A nanobody against methyltransferase-like protein 21D

The target is methyltransferase-like protein 21D from Mortierellaceae, possibly one domain of it: MDHIDLSSREYDFNKSSIEPLEIYEDPSGLFSTSSTSKRTLNILELGSGTGLVGLAIARMLSAAGVIARIVLTDKANVLPLLQRNMEKNHARGVELEARVLDWEAVSGIKAKATEKASNDSEEAKTSSIEAVSATGTESTAATQPVTTIAAPSTDDLVSTEWDLVILSDCIWFPALYAPLTGTLTRLLKPGSTSQLIVAFEKRNFSEEMEFFAALGKSFTFRDVKPEEQDPNYQSDDIFLFLCQRRP
The binder is a nanobody, numbered sequentially along the chain, not by an antibody scheme: QVQLVESGGGLAKPGGSLRLSCVATGTIDSILYAGWYRQAPGKDRELVAEIFSSGSTKYADSVKGRFTISRDDAKNAVYLQMSDLKSEDTAVYYCNIFALVREGGETTLGEYWGQGTRVTVSS

Co-folded model of the target and the binder:
Amino acid sequence: MDHIDLSSREYDFNKSSIEPLEIYEDPSGLFSTSSTSKRTLNILELGSGTGLVGLAIARMLSAAGVIARIVLTDKANVLPLLQRNMEKNHARGVELEARVLDWEAVSGIKAKATEKASNDSEEAKTSSIEAVSATGTESTAATQPVTTIAAPSTDDLVSTEWDLVILSDCIWFPALYAPLTGTLTRLLKPGSTSQLIVAFEKRNFSEEMEFFAALGKSFTFRDVKPEEQDPNYQSDDIFLFLCQRRP
Amino acid sequence: QVQLVESGGGLAKPGGSLRLSCVATGTIDSILYAGWYRQAPGKDRELVAEIFSSGSTKYADSVKGRFTISRDDAKNAVYLQMSDLKSEDTAVYYCNIFALVREGGETTLGEYWGQGTRVTVSS
């Protein structure tokens, strides 16, 4: 819940006493050394929210001398705050970009209807509009933009071979599990060396288990052991998984 | 198959002690979370104590200072040391484990419950 409340939080690590996020040790070794080639790491974050996690990672990479590009993504309504926080938080050697990325749009999979799911209400609205003013106008629900911001293409994000994809605290709503896992399978392709890190706070293990059952069809995963994590920054309810796309 | 084997229940006098054990059998890669729950007759099951992979523990207010949860990952075991037992502690105690499990060469996530072990505290 606090992760979604973006209106009251701005971060400026250069002017603030907010400590860097130290929860994300480098369990995969992706951050550990500048390679001998000094190539740029490509990093994508899904559901960035305020950008706290992605910006903390940028600061850590900068301190380690790692050259990286980090693309922070969320839905259109989140982007103004995310962009503002990103612009206040520079990291030498790390290129930052904020983008819209909608899981339903990328996956082509709609969220499951909730218990209040009213399949009838959506269809009834479309039908009644067509019936009353049906003078040749088809239902435009499929072509209707759902955002107040133009929906730019994400084809370049899907075609990029990411070194790391980060999903932090994004498995709150079981209705979104299918669009989310569909998005992940498009971003991380079979046979690639891309890594996925999933971090989540325990809320309801039976629901979270459903997500990992769906994810496990396309990904292998292991937990990140406590000795692989910063001992001074351990939360009782935070779990970390390192995931890899199945061949 | 993963199975939880609970033991250590029984009859105790007020002020006494018991130690509950929960051993997970099967091909467990890691226990991510373990908890002890209890259910008195006619009541809902309630959390008593929990322990995370970090070693961090949490307790219900009614048992703080009297009960200690611990784990032994080498044995895939979780323990509940109960001291200063009270009649209100009378219940069936259930072990709950959330774990990565290897089965047939695949790793999966699973939630497991024991069958329960009875604790009776009476004078």
Every structure and every outcome described here is computed by a model; none has been measured at the bench.

What happens when an acidic residue late in CDR3 becomes a greasy one, p.Glu111Leu? This mutant is predicted to stabilize the complex, and it becomes the current lead. In the starting design, Glu111 lies against the target's Met209, a neighbor that offers its charge nothing. Leu111 keeps Met209 and also reaches the target's Phe205. A likely reason for the gain is that an uncharged, greasy side chain suits these two greasy neighbors better than a carboxylate does. Elsewhere, the binder's Tyr33 and Phe98 pick up contacts with the target's Phe239, and Phe98 also meets Phe241.

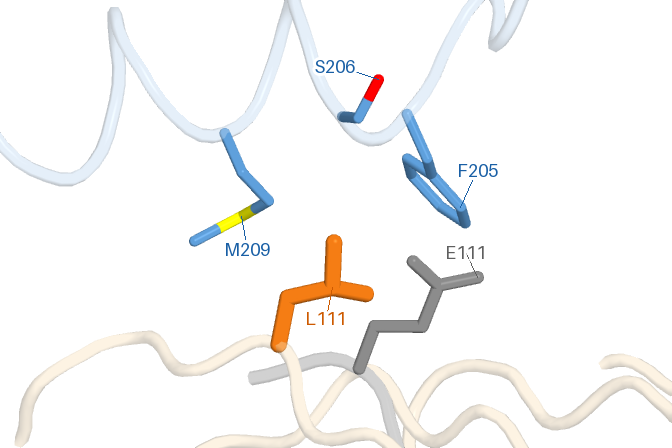
Close-up of p.Glu111Leu, with the old side chain in gray, the new one in orange, and the target's Phe205, Ser206 and Met209 in blue. These views use one predicted model apiece and draw its polar contacts as dashes; only those that persist from model to model count as bonds in the text.

Phe98, also in CDR3, sits among the target's Phe205, Met209, Phe239 and Phe241. Would a larger aromatic ring do more there, as in p.Phe98Trp? The model says no: the substitution is predicted to destabilize the complex, and the current lead stays. Phe98 has greasy neighbors all around it, whereas the position of Trp98 is not predicted with confidence, so its contacts can't be read. Tryptophan's extra bulk may simply be hard to fit into this crowded patch.

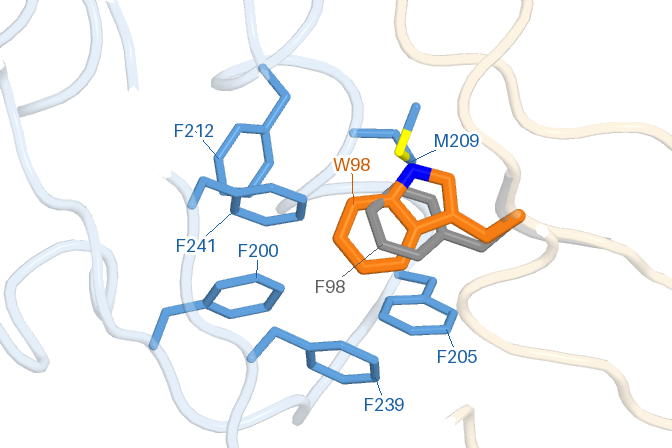
Close-up of p.Phe98Trp with the target's Phe200, Phe205, Met209, Phe212, Phe239 and Phe241.

Now to CDR2, where the binder's Glu50 forms a salt bridge with the target's Lys202. What if the charge goes but a polar side chain remains, p.Glu50Asn? The complex is predicted to be strongly destabilized, and the lead is unchanged. Asparagine is neutral, so it cannot form that salt bridge, and the model gives no trustworthy placement for it. Losing the charge opposite a lysine is the probable cause.

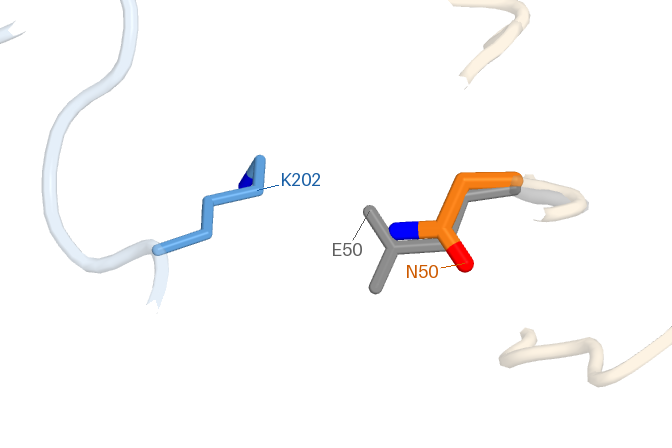
Close-up of p.Glu50Asn, the mutant laid onto the earlier design's pose, with the target's Lys202.

Does a smaller polar residue fare differently at the same place, p.Glu50Ser? It too is predicted to destabilize the complex, though less severely than asparagine, and it is not carried forward. Ser50 holds no steady contact with the target, so the salt bridge to Lys202 is gone again. Both neutral replacements fall short, which fits the idea that the negative charge matters here. The contacts do not explain why serine does less harm.

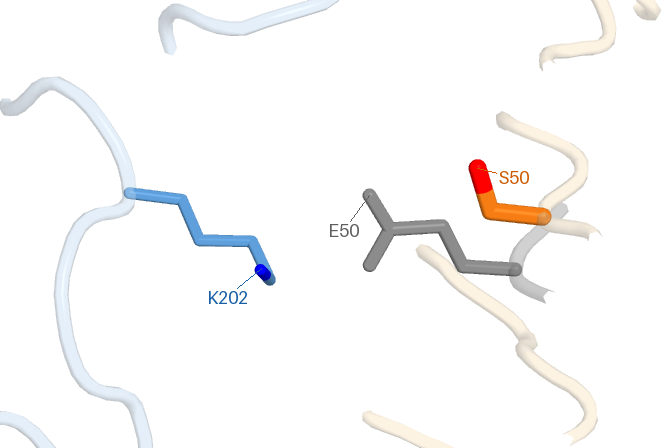
Close-up of p.Glu50Ser with the target's Lys202.

What if two loops change at once, p.Ser56Tyr + p.Leu109Pro, the first in CDR2 and the second in CDR3? Together they are predicted to stabilize the complex by a large margin, and the pair becomes the current lead. Ser56 hydrogen-bonds to the target's Asp236; Tyr56 gives up that bond but still lies against the same residue. Leu109 touches the target's Phe212, Phe221 and Phe241, and Pro109 keeps all three while adding Met209. Nearby in CDR3, the binder's Glu106 now meets Thr220, and Thr107 forms a backbone-to-backbone hydrogen bond with Phe221. Proline's restricted backbone may help hold the loop in place, but the two substitutions arrive together, so neither can be given the credit.

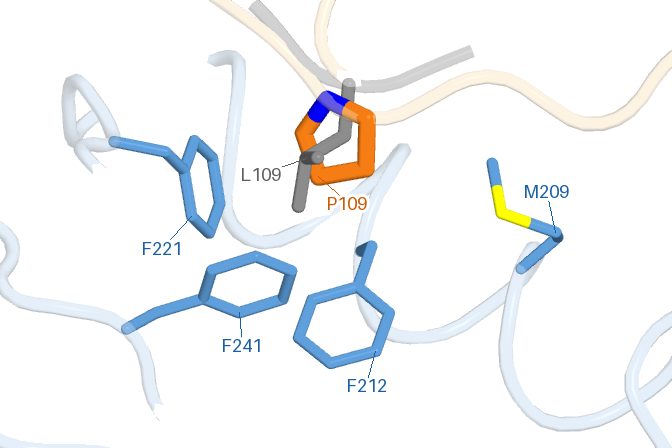
Close-up of p.Leu109Pro with the target's Met209, Phe212, Phe221 and Phe241.

Back at position 98, could a ring of nearly the same size with one added hydroxyl serve, p.Phe98Tyr? This mutant is predicted to destabilize the complex strongly, and the lead stands. Curiously, the contact list does not move: Tyr98 touches the target's Phe200, Phe205, Met209, Phe239 and Phe241, exactly as Phe98 does. The contacts alone therefore don't account for the loss. One plausible reading is that a polar hydroxyl is poorly placed among so many greasy side chains.

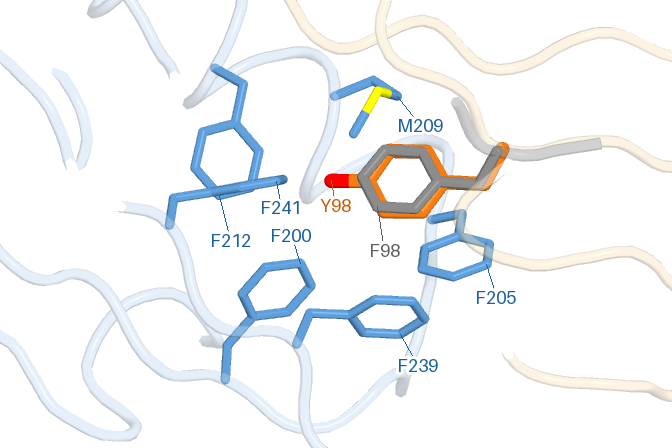
Close-up of p.Phe98Tyr with the target's Phe200, Phe205, Met209, Phe212, Phe239 and Phe241.

How does the interface respond to p.Tyr33Leu + p.Leu111Asn, one substitution in CDR1 and one in CDR3? Poorly: a strong destabilization is predicted, and neither is kept. Leu33 still reaches the target's Lys202, Phe205 and Phe239, just as Tyr33 does. Asn111 holds on to Met209 but loses Phe205, and the binder's Leu100 loses Phe241. A polar asparagine beside greasy neighbors may be part of the problem, yet the loss of the tyrosine ring could matter as well, and this mutant cannot separate the two.

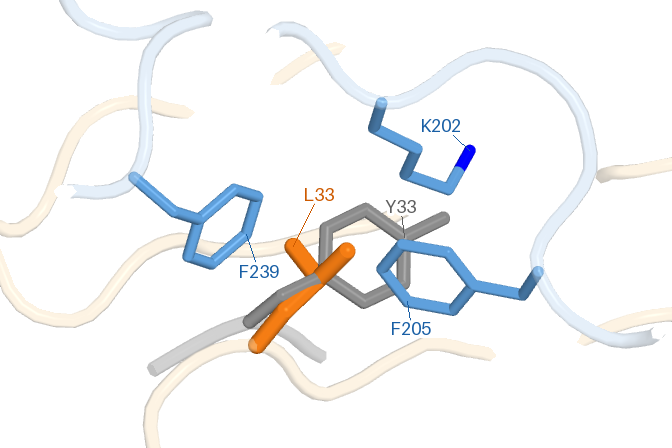
Close-up of p.Tyr33Leu with the target's Lys202, Phe205 and Phe239.

Leu100, in CDR3, lies against the target's Arg222, Asp223 and Phe241. Would an aromatic residue find more to hold, p.Leu100Tyr? The prediction is a strongly destabilized complex, so leucine remains in the lead. The model cannot place Tyr100 with confidence, and its contacts are unknown. Tyrosine is both larger and more polar than leucine, and its size may be more than the site accepts.

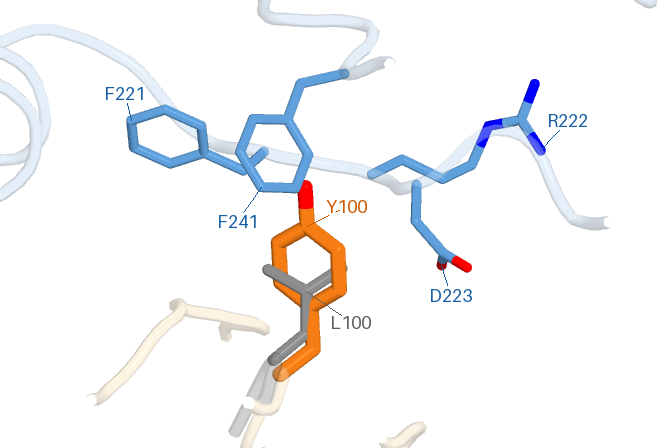
Close-up of p.Leu100Tyr, the mutant laid onto the earlier design's pose, with the target's Phe221, Arg222, Asp223 and Phe241.

What does Tyr56 in CDR2 contribute, if it is exchanged for a small residue that can hydrogen-bond, p.Tyr56Thr? The substitution is predicted to destabilize the complex, and Tyr56 stays. This happens even though Thr56 both touches the target's Asp236 and hydrogen-bonds to it, while the binder's Phe52 and Lys58 gain contact with that same residue. On the other side of the ledger, the salt bridge between the binder's Glu50 and the target's Lys202 disappears. That lost charge pairing may outweigh the new hydrogen bond.

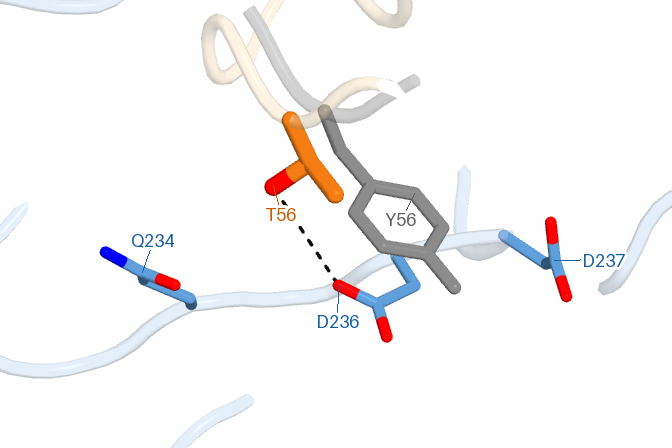
Close-up of p.Tyr56Thr with the target's Gln234, Asp236 and Asp237.

Can tyrosine at position 98 work if a second CDR3 residue changes with it, p.Phe98Tyr + p.Thr107Val? Again the complex is predicted to be strongly destabilized, and the lead does not change. Tyr98 keeps all five contacts of Phe98, as before. Val107 retains the backbone-to-backbone hydrogen bond with the target's Phe221 but loses the one that the threonine side chain makes to Phe221's backbone, since valine's side chain cannot hydrogen-bond. The binder's Glu106 gains contact with Arg246, and Thr108 with Phe221. Because p.Phe98Tyr alone already does great harm, the mutant says little about valine.

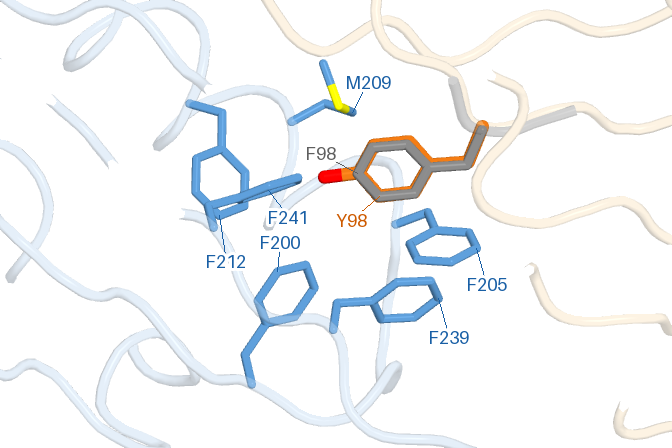
Close-up of p.Phe98Tyr, from the mutant that also carries p.Thr107Val, with the target's Phe200, Phe205, Met209, Phe212, Phe239 and Phe241.

What if the proline at CDR3 position 109 gives way to the smallest residue of all, p.Pro109Gly? A strong destabilization is predicted, and Pro109 is retained. The proline touches the target's Met209, Phe212, Phe221 and Phe241; Gly109 has no side chain to offer them, and its placement is uncertain. Missing greasy surface is a sensible explanation, although glycine's added flexibility could contribute too.

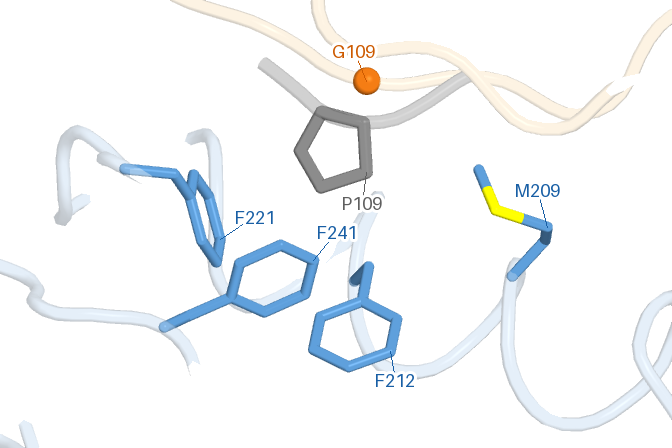
Close-up of p.Pro109Gly, the mutant laid onto the earlier design's pose, with the target's Met209, Phe212, Phe221 and Phe241.

In CDR2, Phe52 rests on the target's Asp237 and Phe239. Is its ring needed, or will p.Phe52Thr do? The ring appears to matter, for the mutant is predicted to destabilize the complex strongly and is set aside. Thr52 still meets Phe239 but not Asp237. The binder's Leu32 also loses Phe239, and Phe98 trades Phe200 and Phe205 for Phe212. New contacts appear, including a hydrogen bond from the binder's Thr108 to Arg246, without making up the difference. Threonine probably offers too little greasy surface to Phe239.

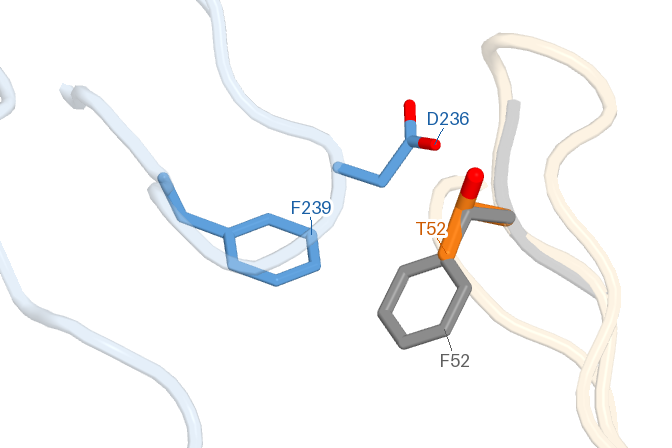
Close-up of p.Phe52Thr, the old binder laid onto the new pose, with the target's Asp236 and Phe239.

Two positions along, the side chain of Ser54 hydrogen-bonds to the backbone of the target's Asp236. What becomes of the complex with p.Ser54Tyr? Its predicted stability is essentially unchanged, so the lead keeps serine. Tyr54 abandons the hydrogen bond and lies against the target's Pro226 instead. One modest interaction seems to be exchanged for another, which may be why the balance hardly shifts.

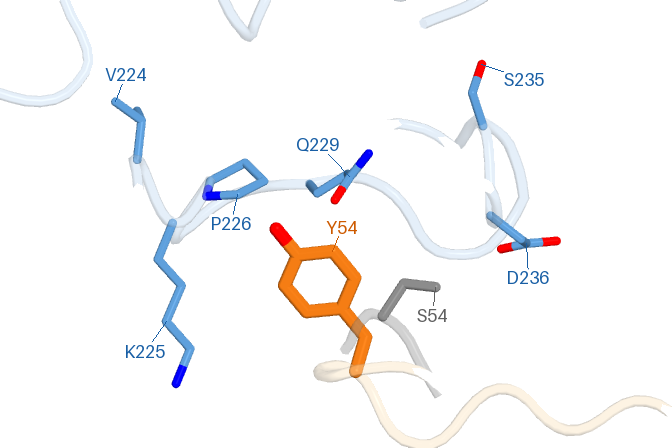
Close-up of p.Ser54Tyr with the target's Val224, Lys225, Pro226, Gln229, Ser235 and Asp236.

Thr108 in CDR3 only grazes the target's Phe221 and Arg246. Can a bigger side chain make more of that spot, p.Thr108Tyr? No real change is predicted, and threonine remains. Tyr108 makes just a slight contact with Phe221, so the added ring finds little to rest on. Its neighbors lose something: Glu106 no longer touches the target's Thr220, and Thr107 gives up its backbone-to-backbone hydrogen bond with Phe221. Why those losses cost so little, the contacts do not say.

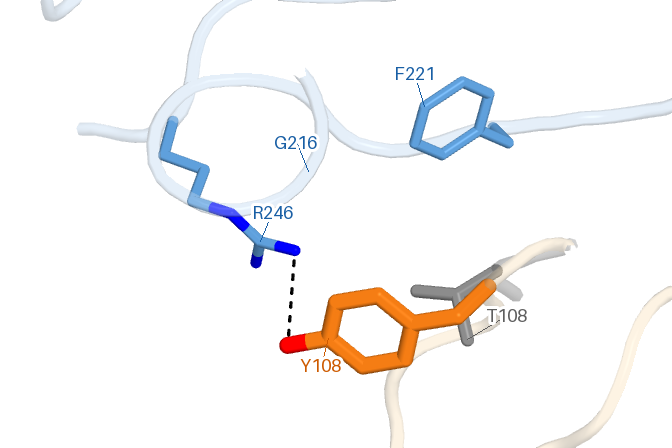
Close-up of p.Thr108Tyr with the target's Gly216, Phe221 and Arg246.

If tyrosine's hydroxyl were the only difficulty at position 100, would p.Leu100Phe escape it? It does not: the complex is again predicted to be strongly destabilized, and Leu100 holds its place. Phe100, like Tyr100, has no confident position, while leucine lies against the target's Arg222, Asp223 and Phe241. Since both rings fail, with or without the hydroxyl, their size or shape is the more likely obstacle.

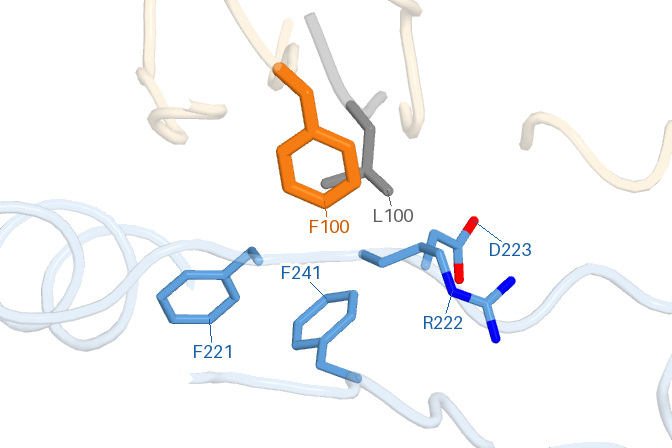
Close-up of p.Leu100Phe with the target's Phe221, Arg222, Asp223 and Phe241.

Glu106, in CDR3, touches the target's Thr220 and forms a salt bridge with Arg246. What if that charge is given up for an aromatic ring, p.Glu106Tyr? The substitution is predicted to stabilize the complex and becomes part of the current lead. Tyr106 keeps contact with Thr220 and Arg246 and adds Pro247. The binder's Thr107 gains a backbone hydrogen bond to Thr220, though its side chain lets go of Phe221's backbone, and Thr108 now meets Gly216. The ring's broader surface plausibly repays the lost salt bridge.

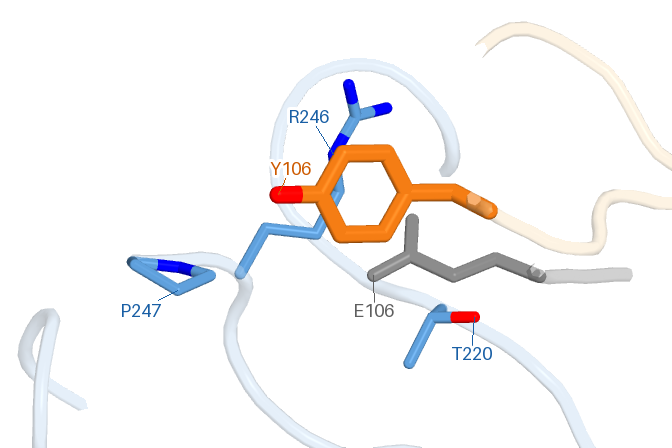
Close-up of p.Glu106Tyr with the target's Thr220, Arg246 and Pro247.

What do two conservative changes do together, p.Lys58Arg in CDR2 + p.Thr107Ala in CDR3? The complex is predicted to be about as stable as before, and the lead is kept as it is. Arg58 preserves the salt bridge to the target's Asp237, as its matching positive charge would suggest. Ala107 preserves the backbone hydrogen bonds to Thr220 and Phe221, which do not depend on the side chain.

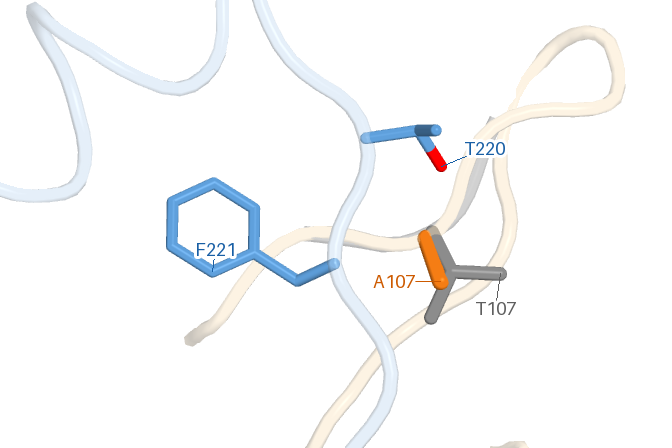
Close-up of p.Thr107Ala with the target's Thr220 and Phe221.

The best design overall carries p.Ser56Tyr + p.Glu106Tyr + p.Leu109Pro + p.Glu111Leu, and it is predicted to form a far more stable complex than the starting nanobody: QVQLVESGGGLAKPGGSLRLSCVATGTIDSILYAGWYRQAPGKDRELVAEIFSSGYTKYADSVKGRFTISRDDAKNAVYLQMSDLKSEDTAVYYCNIFALVREGGYTTPGLYWGQGTRVTVSS

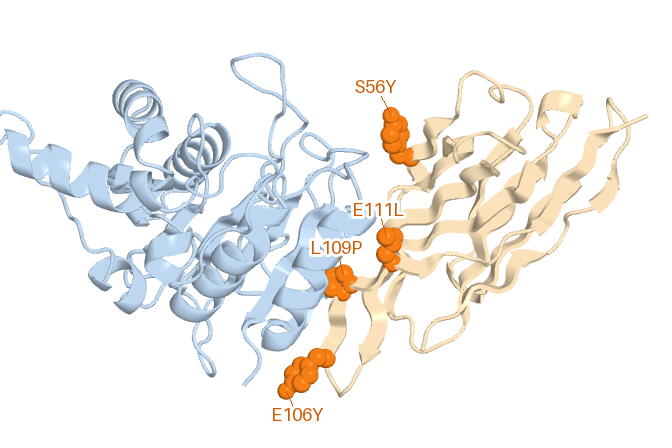
The whole final complex, with the target in pale blue, the binder in pale orange, and the side chains that differ from the start shown as orange spheres.

What, then, does this target want from a binder? Its center is a greasy patch built from Phe200, Phe205, Met209, Phe212, Phe221, Phe239 and Phe241, and the predictions favor filling it with closely matched, uncharged side chains. Position 98 wants phenylalanine; both tryptophan and tyrosine do worse. Position 100 wants leucine, not an aromatic ring. Position 52 favors phenylalanine over threonine, and position 111 favors leucine over glutamate, with asparagine suspect but tested only alongside another change. At 109, proline is clearly preferred to glycine, while its advantage over leucine is not isolated from tyrosine at 56.

Around that patch, charge and surface count. Lys58 or arginine can pair with the target's Asp237. Glutamate at 50 is favored over neutral residues, although the final model does not list its salt bridge with Lys202. Tyrosine at 56 is preferred to threonine beside Asp236, and tyrosine at 106 does better than glutamate near Thr220, Arg246 and Pro247. Positions 54 and 108 accept tyrosine without evident gain. The things to avoid are extra bulk or polarity in the greasy center, lost greasy surface at 52 and 109, and the assumption that an unchanged contact list means an unchanged complex.